# Side-chain replacements in a nanobody against CLEC14A

The target is the C-type lectin domain of human C-type lectin domain family 14 member A (CLEC14A).

Target sequence: ASGACYSLHHATMKRQAAEEACILRGGALSTVRAGAELRAVLALLRAGPGPGGGSKDLLFWVALERRRSHCTLENEPLRGFSWLSSDPGGLESDTLQWVEEPQRSCTARRCAVLQATGGVEPAGWKEMRCHLRANGYLCKY

Starting nanobody, numbered sequentially along the chain: QVQLVESGGGLVQAGGSLRLSCAASGFTVSRVMTAWYRQAPGKEREWVAAIFPPGGVTKYADSVKGRFTISRDNAKNTVYLQMNSLKPEDTAVYYCYVSNPDGYWGQGTQVTVSA

Here is the predicted structure of the unmutated complex.
Amino acid sequence: ASGACYSLHHATMKRQAAEEACILRGGALSTVRAGAELRAVLALLRAGPGPGGGSKDLLFWVALERRRSHCTLENEPLRGFSWLSSDPGGLESDTLQWVEEPQRSCTARRCAVLQATGGVEPAGWKEMRCHLRANGYLCKY
Amino acid sequence: QVQLVESGGGLVQAGGSLRLSCAASGFTVSRVMTAWYRQAPGKEREWVAAIFPPGGVTKYADSVKGRFTISRDNAKNTVYLQMNSLKPEDTAVYYCYVSNPDGYWGQGTQVTVSA
Repeated sequence: ASGACYSLHHATMKRQAAEEACILRGGALSTVRAGAELRAVLALLRAGPGPGGGSKDLLFWVALERRRSHCTLENEPLRGFSWLSSDPGGLESDTLQWVEEPQRSCTARRCAVLQATGGVEPAGWKEMRCHLRANGYLCKY
Repeated sequence: QVQLVESGGGLVQAGGSLRLSCAASGFTVSRVMTAWYRQAPGKEREWVAAIFPPGGVTKYADSVKGRFTISRDNAKNTVYLQMNSLKPEDTAVYYCYVSNPDGYWGQGTQVTVSA
């Protein structure tokens, strides 16, 4: 059976613009679920441009967010964030680690990025306000 | 203000051990990922090990698995890298790194492993 395809893009933009960019490419802002999907995404990170000078983390939009009125759940792998996908997901317990604990909140929408530390590894999740600019984005097809 | 001060580097014979320390200030080591990187002469900086918040999950580069151990002392706000079974190819400047909006690097500490 055909599997999903992924593309990683280096273009500074806000979350909304990244969502639209993926749609224009014929896909959607990507999930990064455990298993084959995570392995594919990590391979893209390793295959992309190297550290690019080594001092700077690269942040990529993914389809991870915590909706309004949902609380931070400190004991859950995704800390109360969820994937914006109609697909029923598998267990979330095998996802990446958080490079920084999200702030506790139950009120405001929060977005998240995939952080590639030093441009390569390790990779992890980071909470990021949805109106800030990330260094790129990940699309799923 | 974030500061990272590495120590513990030096000259050691192959097969020996060293423990590197990274004393941190300006943030709490249990709340953010802290990592060790290294850079050998003429090579690009490479990741060595990381320890993640809050429970201290650790991850290692394949080249050091089973030989190096990263750990954290939250009371001292310090991260350690225990390096055992050292090889000449481990010779490098080792950098402590903390992930933050822009990331912060320590000054580095030289580790030299002689044959």

All structures and binding outcomes here are computational predictions, and none has been measured.

## CDR2 and CDR3 at the target surface

Problem 1. Characterise the predicted effect of p.Phe52Tyr in CDR2 with p.Tyr97Gln in CDR3 on the starting nanobody's binding.

Solution. Neutral: predicted binding is about the same. Binder Phe52 rests against target Gln97 and Pro122, whereas tyrosine keeps only the Gln97 contact. Binder Tyr97 hydrogen-bonds to target Asp57 and lies against Asp57 and Thr117, which glutamine only grazes. Binder Met33 also leaves Thr117. The contacts do not explain why these losses cost so little. The starting nanobody remains the working design, the best so far, on which each step builds.

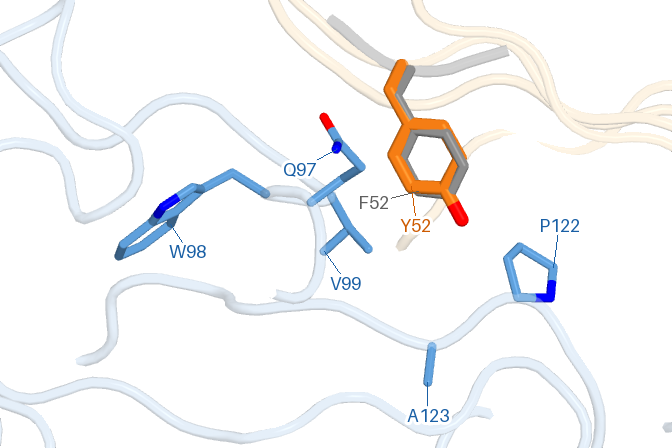
The p.Phe52Tyr replacement near target Gln97, Val99 and Pro122, with the old side chain gray, the new one orange and target residues blue. These views use one predicted model apiece and draw its polar contacts as dashes; the description keeps to bonds found in a majority of the models.

Problem 2. Should I expect p.Asp102Leu in CDR3 to boost binding?

Solution. No, expect essentially no change. Neither aspartate nor leucine makes a lasting target contact here, which probably explains why trading a charge for a hydrocarbon matters so little. Asp102 stays.

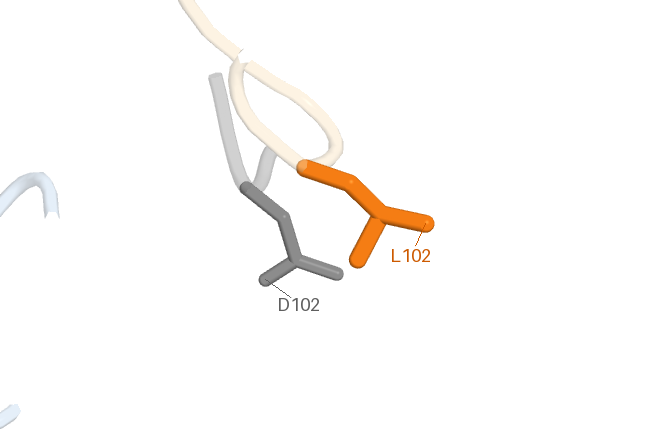
The p.Asp102Leu replacement, with no target residue near enough to draw.

Problem 3. In the computational model, does p.Pro101Asp in CDR3 tighten or loosen the complex?

Solution. It tightens the modelled complex. Binder Pro101 only brushes target Lys126, while Asp101 hydrogen-bonds to it through the backbone. Opposite charges may help, but the backbone bond suggests that release from proline's rigid ring matters more. Asp101 enters the working design.

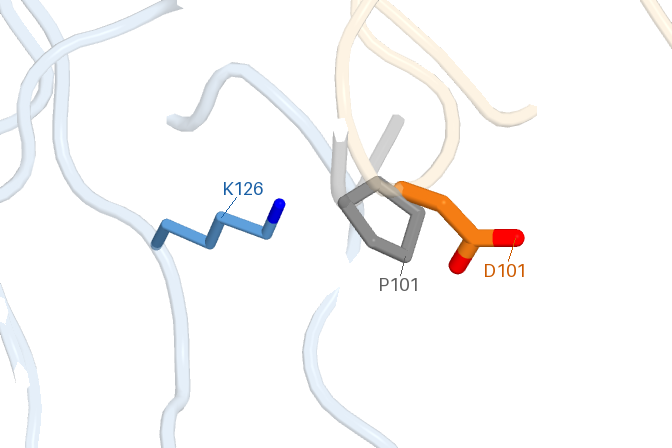
The p.Pro101Asp replacement beside target Lys126.

## The CDR2 turn

Problem 4. Characterise the predicted effect of p.Pro53Ala with p.Pro54Asp, both in CDR2.

Solution. Unfavourable: predicted binding suffers greatly. Binder Pro53 lies along target Trp98, Val99, Glu100 and Glu101, but alanine retains only Glu101. Binder Pro54 also rests on Glu101, whereas aspartate merely skims it, Arg79 and Gln97. A new hydrogen bond from binder Arg31 to the target Pro102 backbone does not compensate. Lost packing and an acid near Glu101 are both plausible causes. The prolines stay.

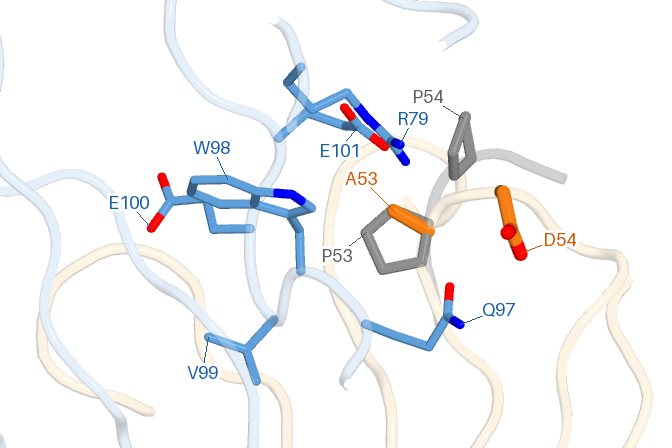
The p.Pro53Ala and p.Pro54Asp replacements near target Arg79 and Gln97 through Glu101.

Problem 5. Should I expect p.Pro54Gly with p.Tyr97Phe to boost binding?

Solution. No, expect a decline. Binder Gly54 exchanges proline's packing on target Glu101 for a backbone hydrogen bond. Phe97, lacking tyrosine's hydroxyl, keeps target Thr117 but loses both bonding and packing with Asp57. Binder Ala50 gains contact with target Pro122, while binder Arg31 nears the similarly charged target Arg104. The missing hydroxyl is a reasonable suspect, though this pair cannot isolate it. Neither replacement is kept.

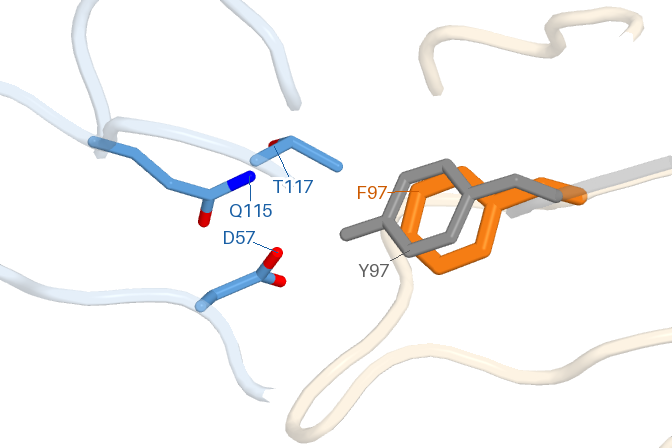
The p.Tyr97Phe replacement near target Asp57, Gln115 and Thr117.

Problem 6. In the model, do p.Pro53Thr, p.Pro54Gln and the CDR3 replacement p.Gly103Ser together tighten or loosen the complex?

Solution. They loosen the modelled complex, despite new hydrogen bonds. Binder Thr53 bonds to target Glu101 but gives up Trp98 and Val99. Gln54 leaves Glu101 for target Arg79 and the Glu74 backbone. Ser103 bonds to target Asp57, which glycine hardly reached, and so does binder Ser99.

Although binder Ala50 gains target Pro122, binder Met33 loses its packing on Thr117, Tyr97 its packing on Asp57, and Tyr37 its bond to the Glu121 backbone. The new polar contacts seem to come at the expense of the wider fit, and the working design stands.

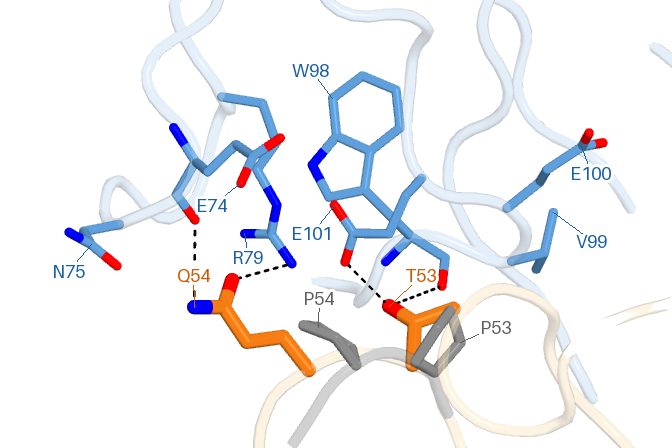
The p.Pro53Thr and p.Pro54Gln replacements near target Glu74, Arg79 and Trp98 through Glu101.

## Around target Gln97, Val99 and Pro122

Problem 7. Characterise the predicted effect of p.Val57Thr in CDR2 with p.Ser99Lys in CDR3.

Solution. Strongly unfavourable: predicted binding falls sharply, and the variant cannot be placed reliably on the target. In the working design, binder Val57 touches target Gln97, and binder Ser99 nestles against target Val99, bonding to its backbone. Threonine adds polarity to a packing contact, and lysine may be too long for serine's niche. Either could be responsible, and both are dropped.

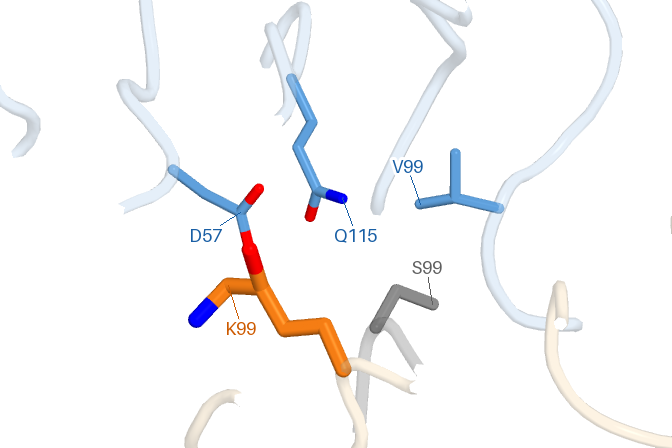
The p.Ser99Lys replacement near target Asp57, Val99 and Gln115.

Problem 8. Should I expect p.Phe52Pro to boost binding?

Solution. No, expect a steep decline, with no trustworthy bound arrangement. Proline removes the aromatic ring that spans target Gln97 and Pro122, and it constrains the CDR2 backbone. Since tyrosine is tolerated alongside another replacement in step 1, this position probably wants a broad, flat ring. Phe52 stays.

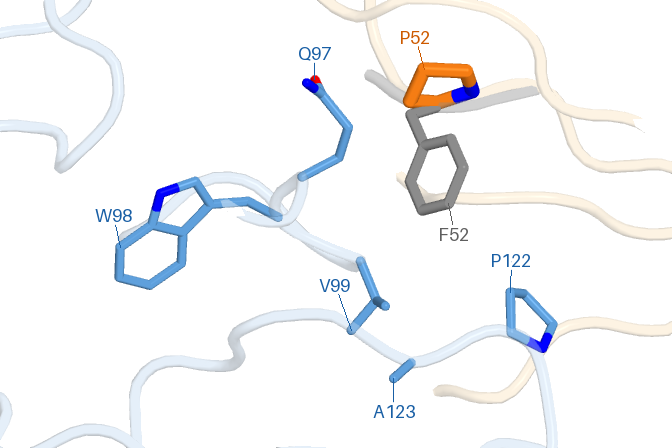
The p.Phe52Pro replacement, laid onto the earlier design's pose, near target Gln97, Val99 and Pro122.

Problem 9. In the model, does p.Met33Ile in CDR1 with p.Phe52Met tighten or loosen the complex?

Solution. The pair loosens it severely, leaving the predicted placement uncertain. Binder Met33 makes a backbone-to-backbone hydrogen bond with target Val99 and touches Val99, Thr117 and Pro122. Binder Phe52 shares Pro122. Branched isoleucine may lack methionine's reach, while methionine lacks phenylalanine's flat face, so hydrophobicity alone appears insufficient. Neither is adopted.

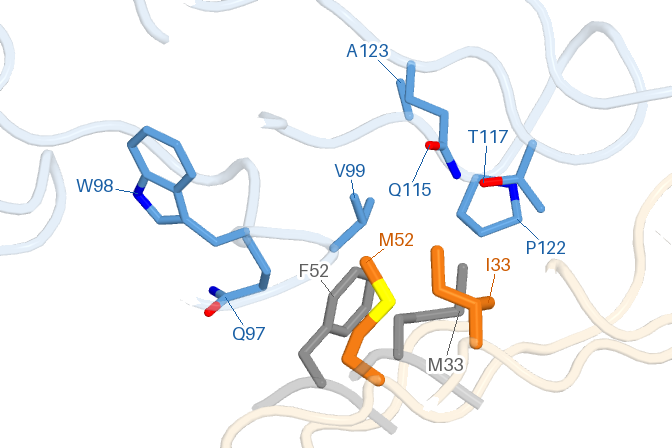
The p.Met33Ile and p.Phe52Met replacements near target Gln97, Val99, Thr117 and Pro122.

## Facing target Glu101 and Asp57

Problem 10. Characterise the predicted effect of p.Pro53Thr, p.Tyr97Val and p.Asp102Asn together.

Solution. Unfavourable: predicted binding suffers heavily. Binder Thr53 hydrogen-bonds to target Glu101 and the Trp98 backbone, but of proline's packing partners it keeps only Glu101. Short Val97 loses tyrosine's hold on target Asp57 and Thr117, and Asn102 loses a faint touch on Asp57. Binder Asn100 gains a backbone bond to Asp57, yet binder Trp47 leaves target Glu121 and binder Asp101 loses its Lys126 bond. The damage is too widespread to assign, and nothing carries forward.

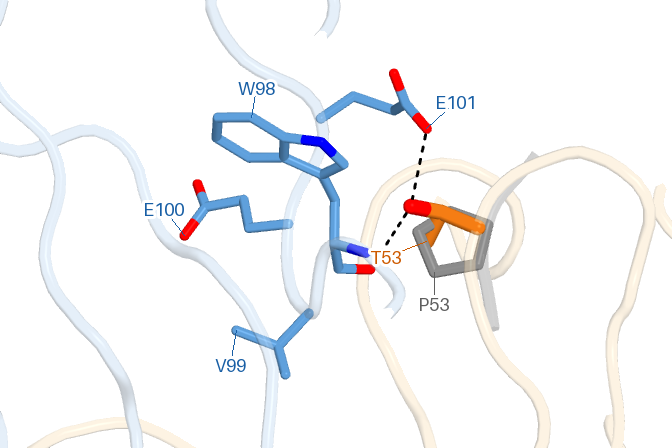
The p.Pro53Thr replacement beside target Trp98 through Glu101.

Problem 11. Should I expect p.Pro53Lys to boost binding?

Solution. No, expect a large decline, with no dependable model of the complex. Target Glu100 and Glu101 might seem to invite a positive charge, but binder Pro53 sits close against the whole stretch from Trp98 to Glu101. Lysine probably finds too little room. Pro53 stays.

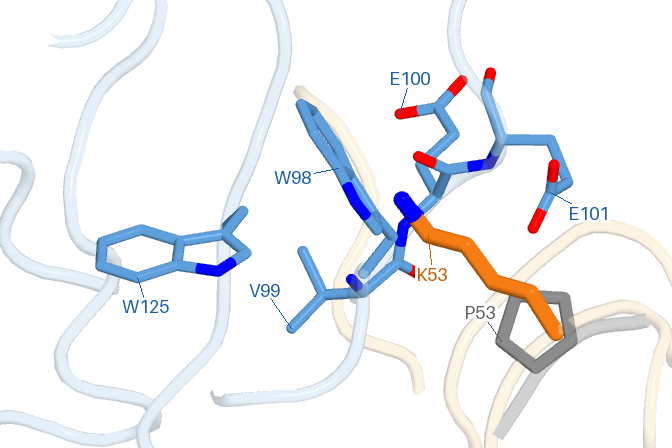
The p.Pro53Lys replacement, laid onto the earlier design's pose, near target Trp98 through Glu101 and Trp125.

Problem 12. In the model, does p.Tyr97Trp tighten or loosen the complex?

Solution. It loosens the modelled complex greatly. Binder Trp97 still lies against target Asp57 and Thr117, but tyrosine's hydrogen bond to Asp57 disappears. That bond also vanishes in step 1 without a net cost, so the larger ring's fit may be part of the trouble. Tyr97 stays.

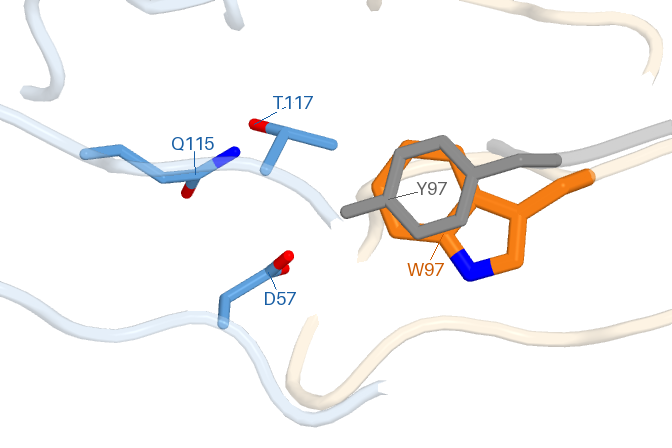
The p.Tyr97Trp replacement near target Asp57, Gln115 and Thr117.

Problem 13. Characterise the predicted effect of p.Phe52Lys, p.Pro53Tyr and p.Asp102Trp together.

Solution. Very unfavourable: predicted binding drops steeply, and no convincing placement emerges. Lysine puts a charge where binder Phe52 covers target Gln97 and Pro122, and tyrosine adds bulk where Pro53 meets target Trp98 through Glu101. Binder Asp102 scarcely reaches target Asp57, so the CDR2 replacements are the likelier causes. All are discarded.

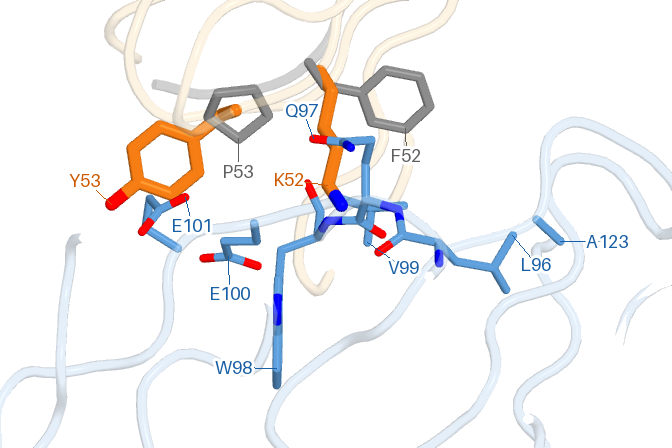
The p.Phe52Lys and p.Pro53Tyr replacements, laid onto the earlier design's pose, near target Leu96 through Glu101.

## The loops flanking target Glu100

Problem 14. Should I expect p.Asn100Lys with p.Asp101Gly, both in CDR3, to boost binding?

Solution. Yes, a boost is predicted. Binder Asn100 only grazes target Glu100, whereas lysine forms a salt bridge with it. Gly101 keeps the backbone bond to target Lys126 and adds another to Glu100, so aspartate's side chain is not needed for that bond. Binder Arg31 bonds to the target Pro102 backbone while nearing Arg104, and binder Pro53 slips off target Val99. Better charge matching and a more pliable loop plausibly both help. The pair joins the working design.

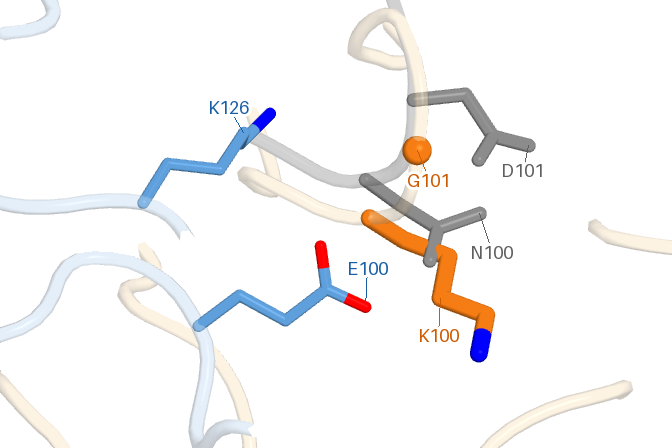
The p.Asn100Lys and p.Asp101Gly replacements beside target Glu100 and Lys126.

Problem 15. In the model, do p.Pro53Ala, p.Ser99Ala and p.Asp102Leu together tighten or loosen the complex?

Solution. They loosen the modelled complex considerably. Binder Ala53 only skims target Trp98 and Glu101, where proline sat firmly. Ala99 still touches target Val99 and gains a backbone bond to Lys126, but loses serine's bond to Gln115. Leu102 remains peripheral, brushing target Lys56 and Asp57. Binder Tyr37 and Gly101 lose their bonds to target Glu121 and Glu100, respectively. Weaker anchoring in both loops may be responsible, and the set is not kept.

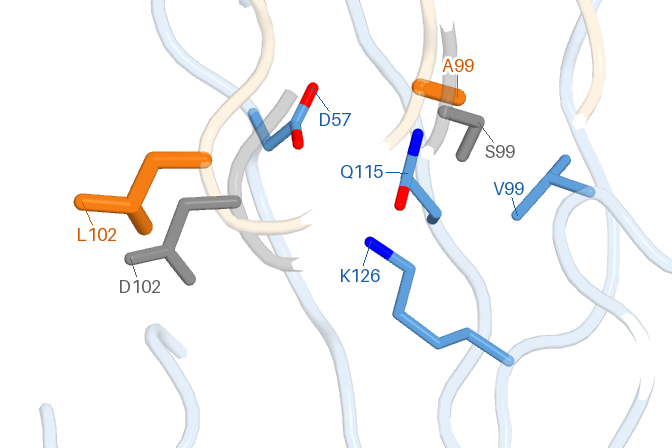
The p.Ser99Ala and p.Asp102Leu replacements near target Asp57, Val99, Gln115 and Lys126.

Problem 16. Characterise the predicted effect of p.Pro53Ala, p.Pro54Gly and p.Asp102Leu together.

Solution. Favourable: predicted binding improves. Binder Ala53 now makes a backbone-to-backbone hydrogen bond with target Trp98 and rests on Glu100 and Glu101. Gly54 bonds through its backbone to Glu101, which Pro54 by now only grazes. Leu102, like aspartate, hardly reaches target Asp57. Binder Phe52 gains target Val99 and binder Ser99 bonds to Lys126, though binder Trp105 loses its bond to the target Ser55 backbone.

Ala53 and Gly54 each appear earlier in poorer variants. Together they may let the turn settle against the target, although the surrounding sequence also differs. All three replacements are kept.

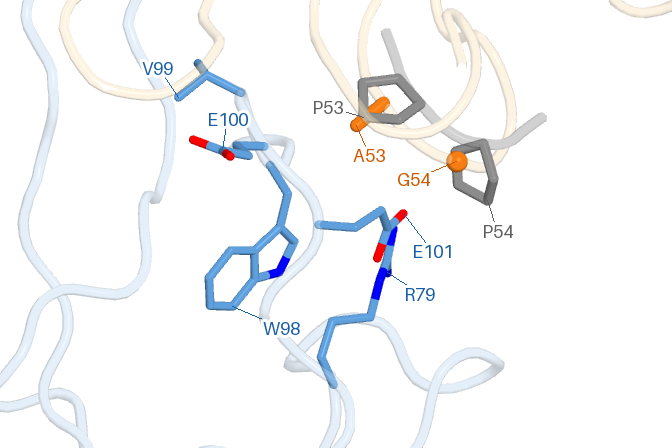
The p.Pro53Ala and p.Pro54Gly replacements near target Arg79 and Trp98 through Glu101.

## What the target wants

The design from step 16 is the best overall, with a confidently modelled interface and far better predicted binding than the start. It carries p.Pro53Ala, p.Pro54Gly, p.Asn100Lys, p.Pro101Gly and p.Asp102Leu.

Final sequence: QVQLVESGGGLVQAGGSLRLSCAASGFTVSRVMTAWYRQAPGKEREWVAAIFAGGGVTKYADSVKGRFTISRDNAKNTVYLQMNSLKPEDTAVYYCYVSKGLGYWGQGTQVTVSA

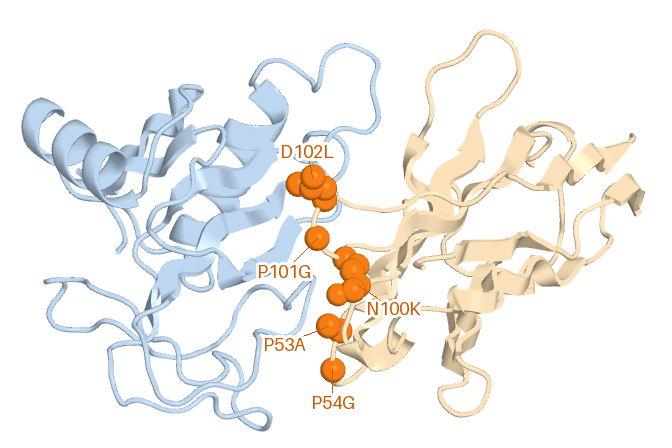
The final complex, with the target pale blue, the binder pale orange and side chains that differ from the start as orange spheres.

The predictions favor a binder that follows the target loop from Gln97 to Glu101 closely, with backbone hydrogen bonds from binder Arg31, Met33, Ala53 and Gly54. Beside it, they favor a hydrophobic cover for target Val99, Thr117 and Pro122, supplied by binder Met33 and an aromatic ring at 52, with support from Tyr37, Trp47 and Ala50.

In CDR3, they favor tyrosine at 97 for target Asp57 and Thr117, and a small hydroxyl side chain at 99 for target Gln115 and Lys126. Lysine at 100 with glycine at 101 suits target Glu100 and Lys126. Binder position 102 appears to matter little.

The predictions argue against losing the ring at 52, placing long or bulky residues at 53, or putting tryptophan at 97. They also disfavor extra polar contacts that come at the cost of established packing.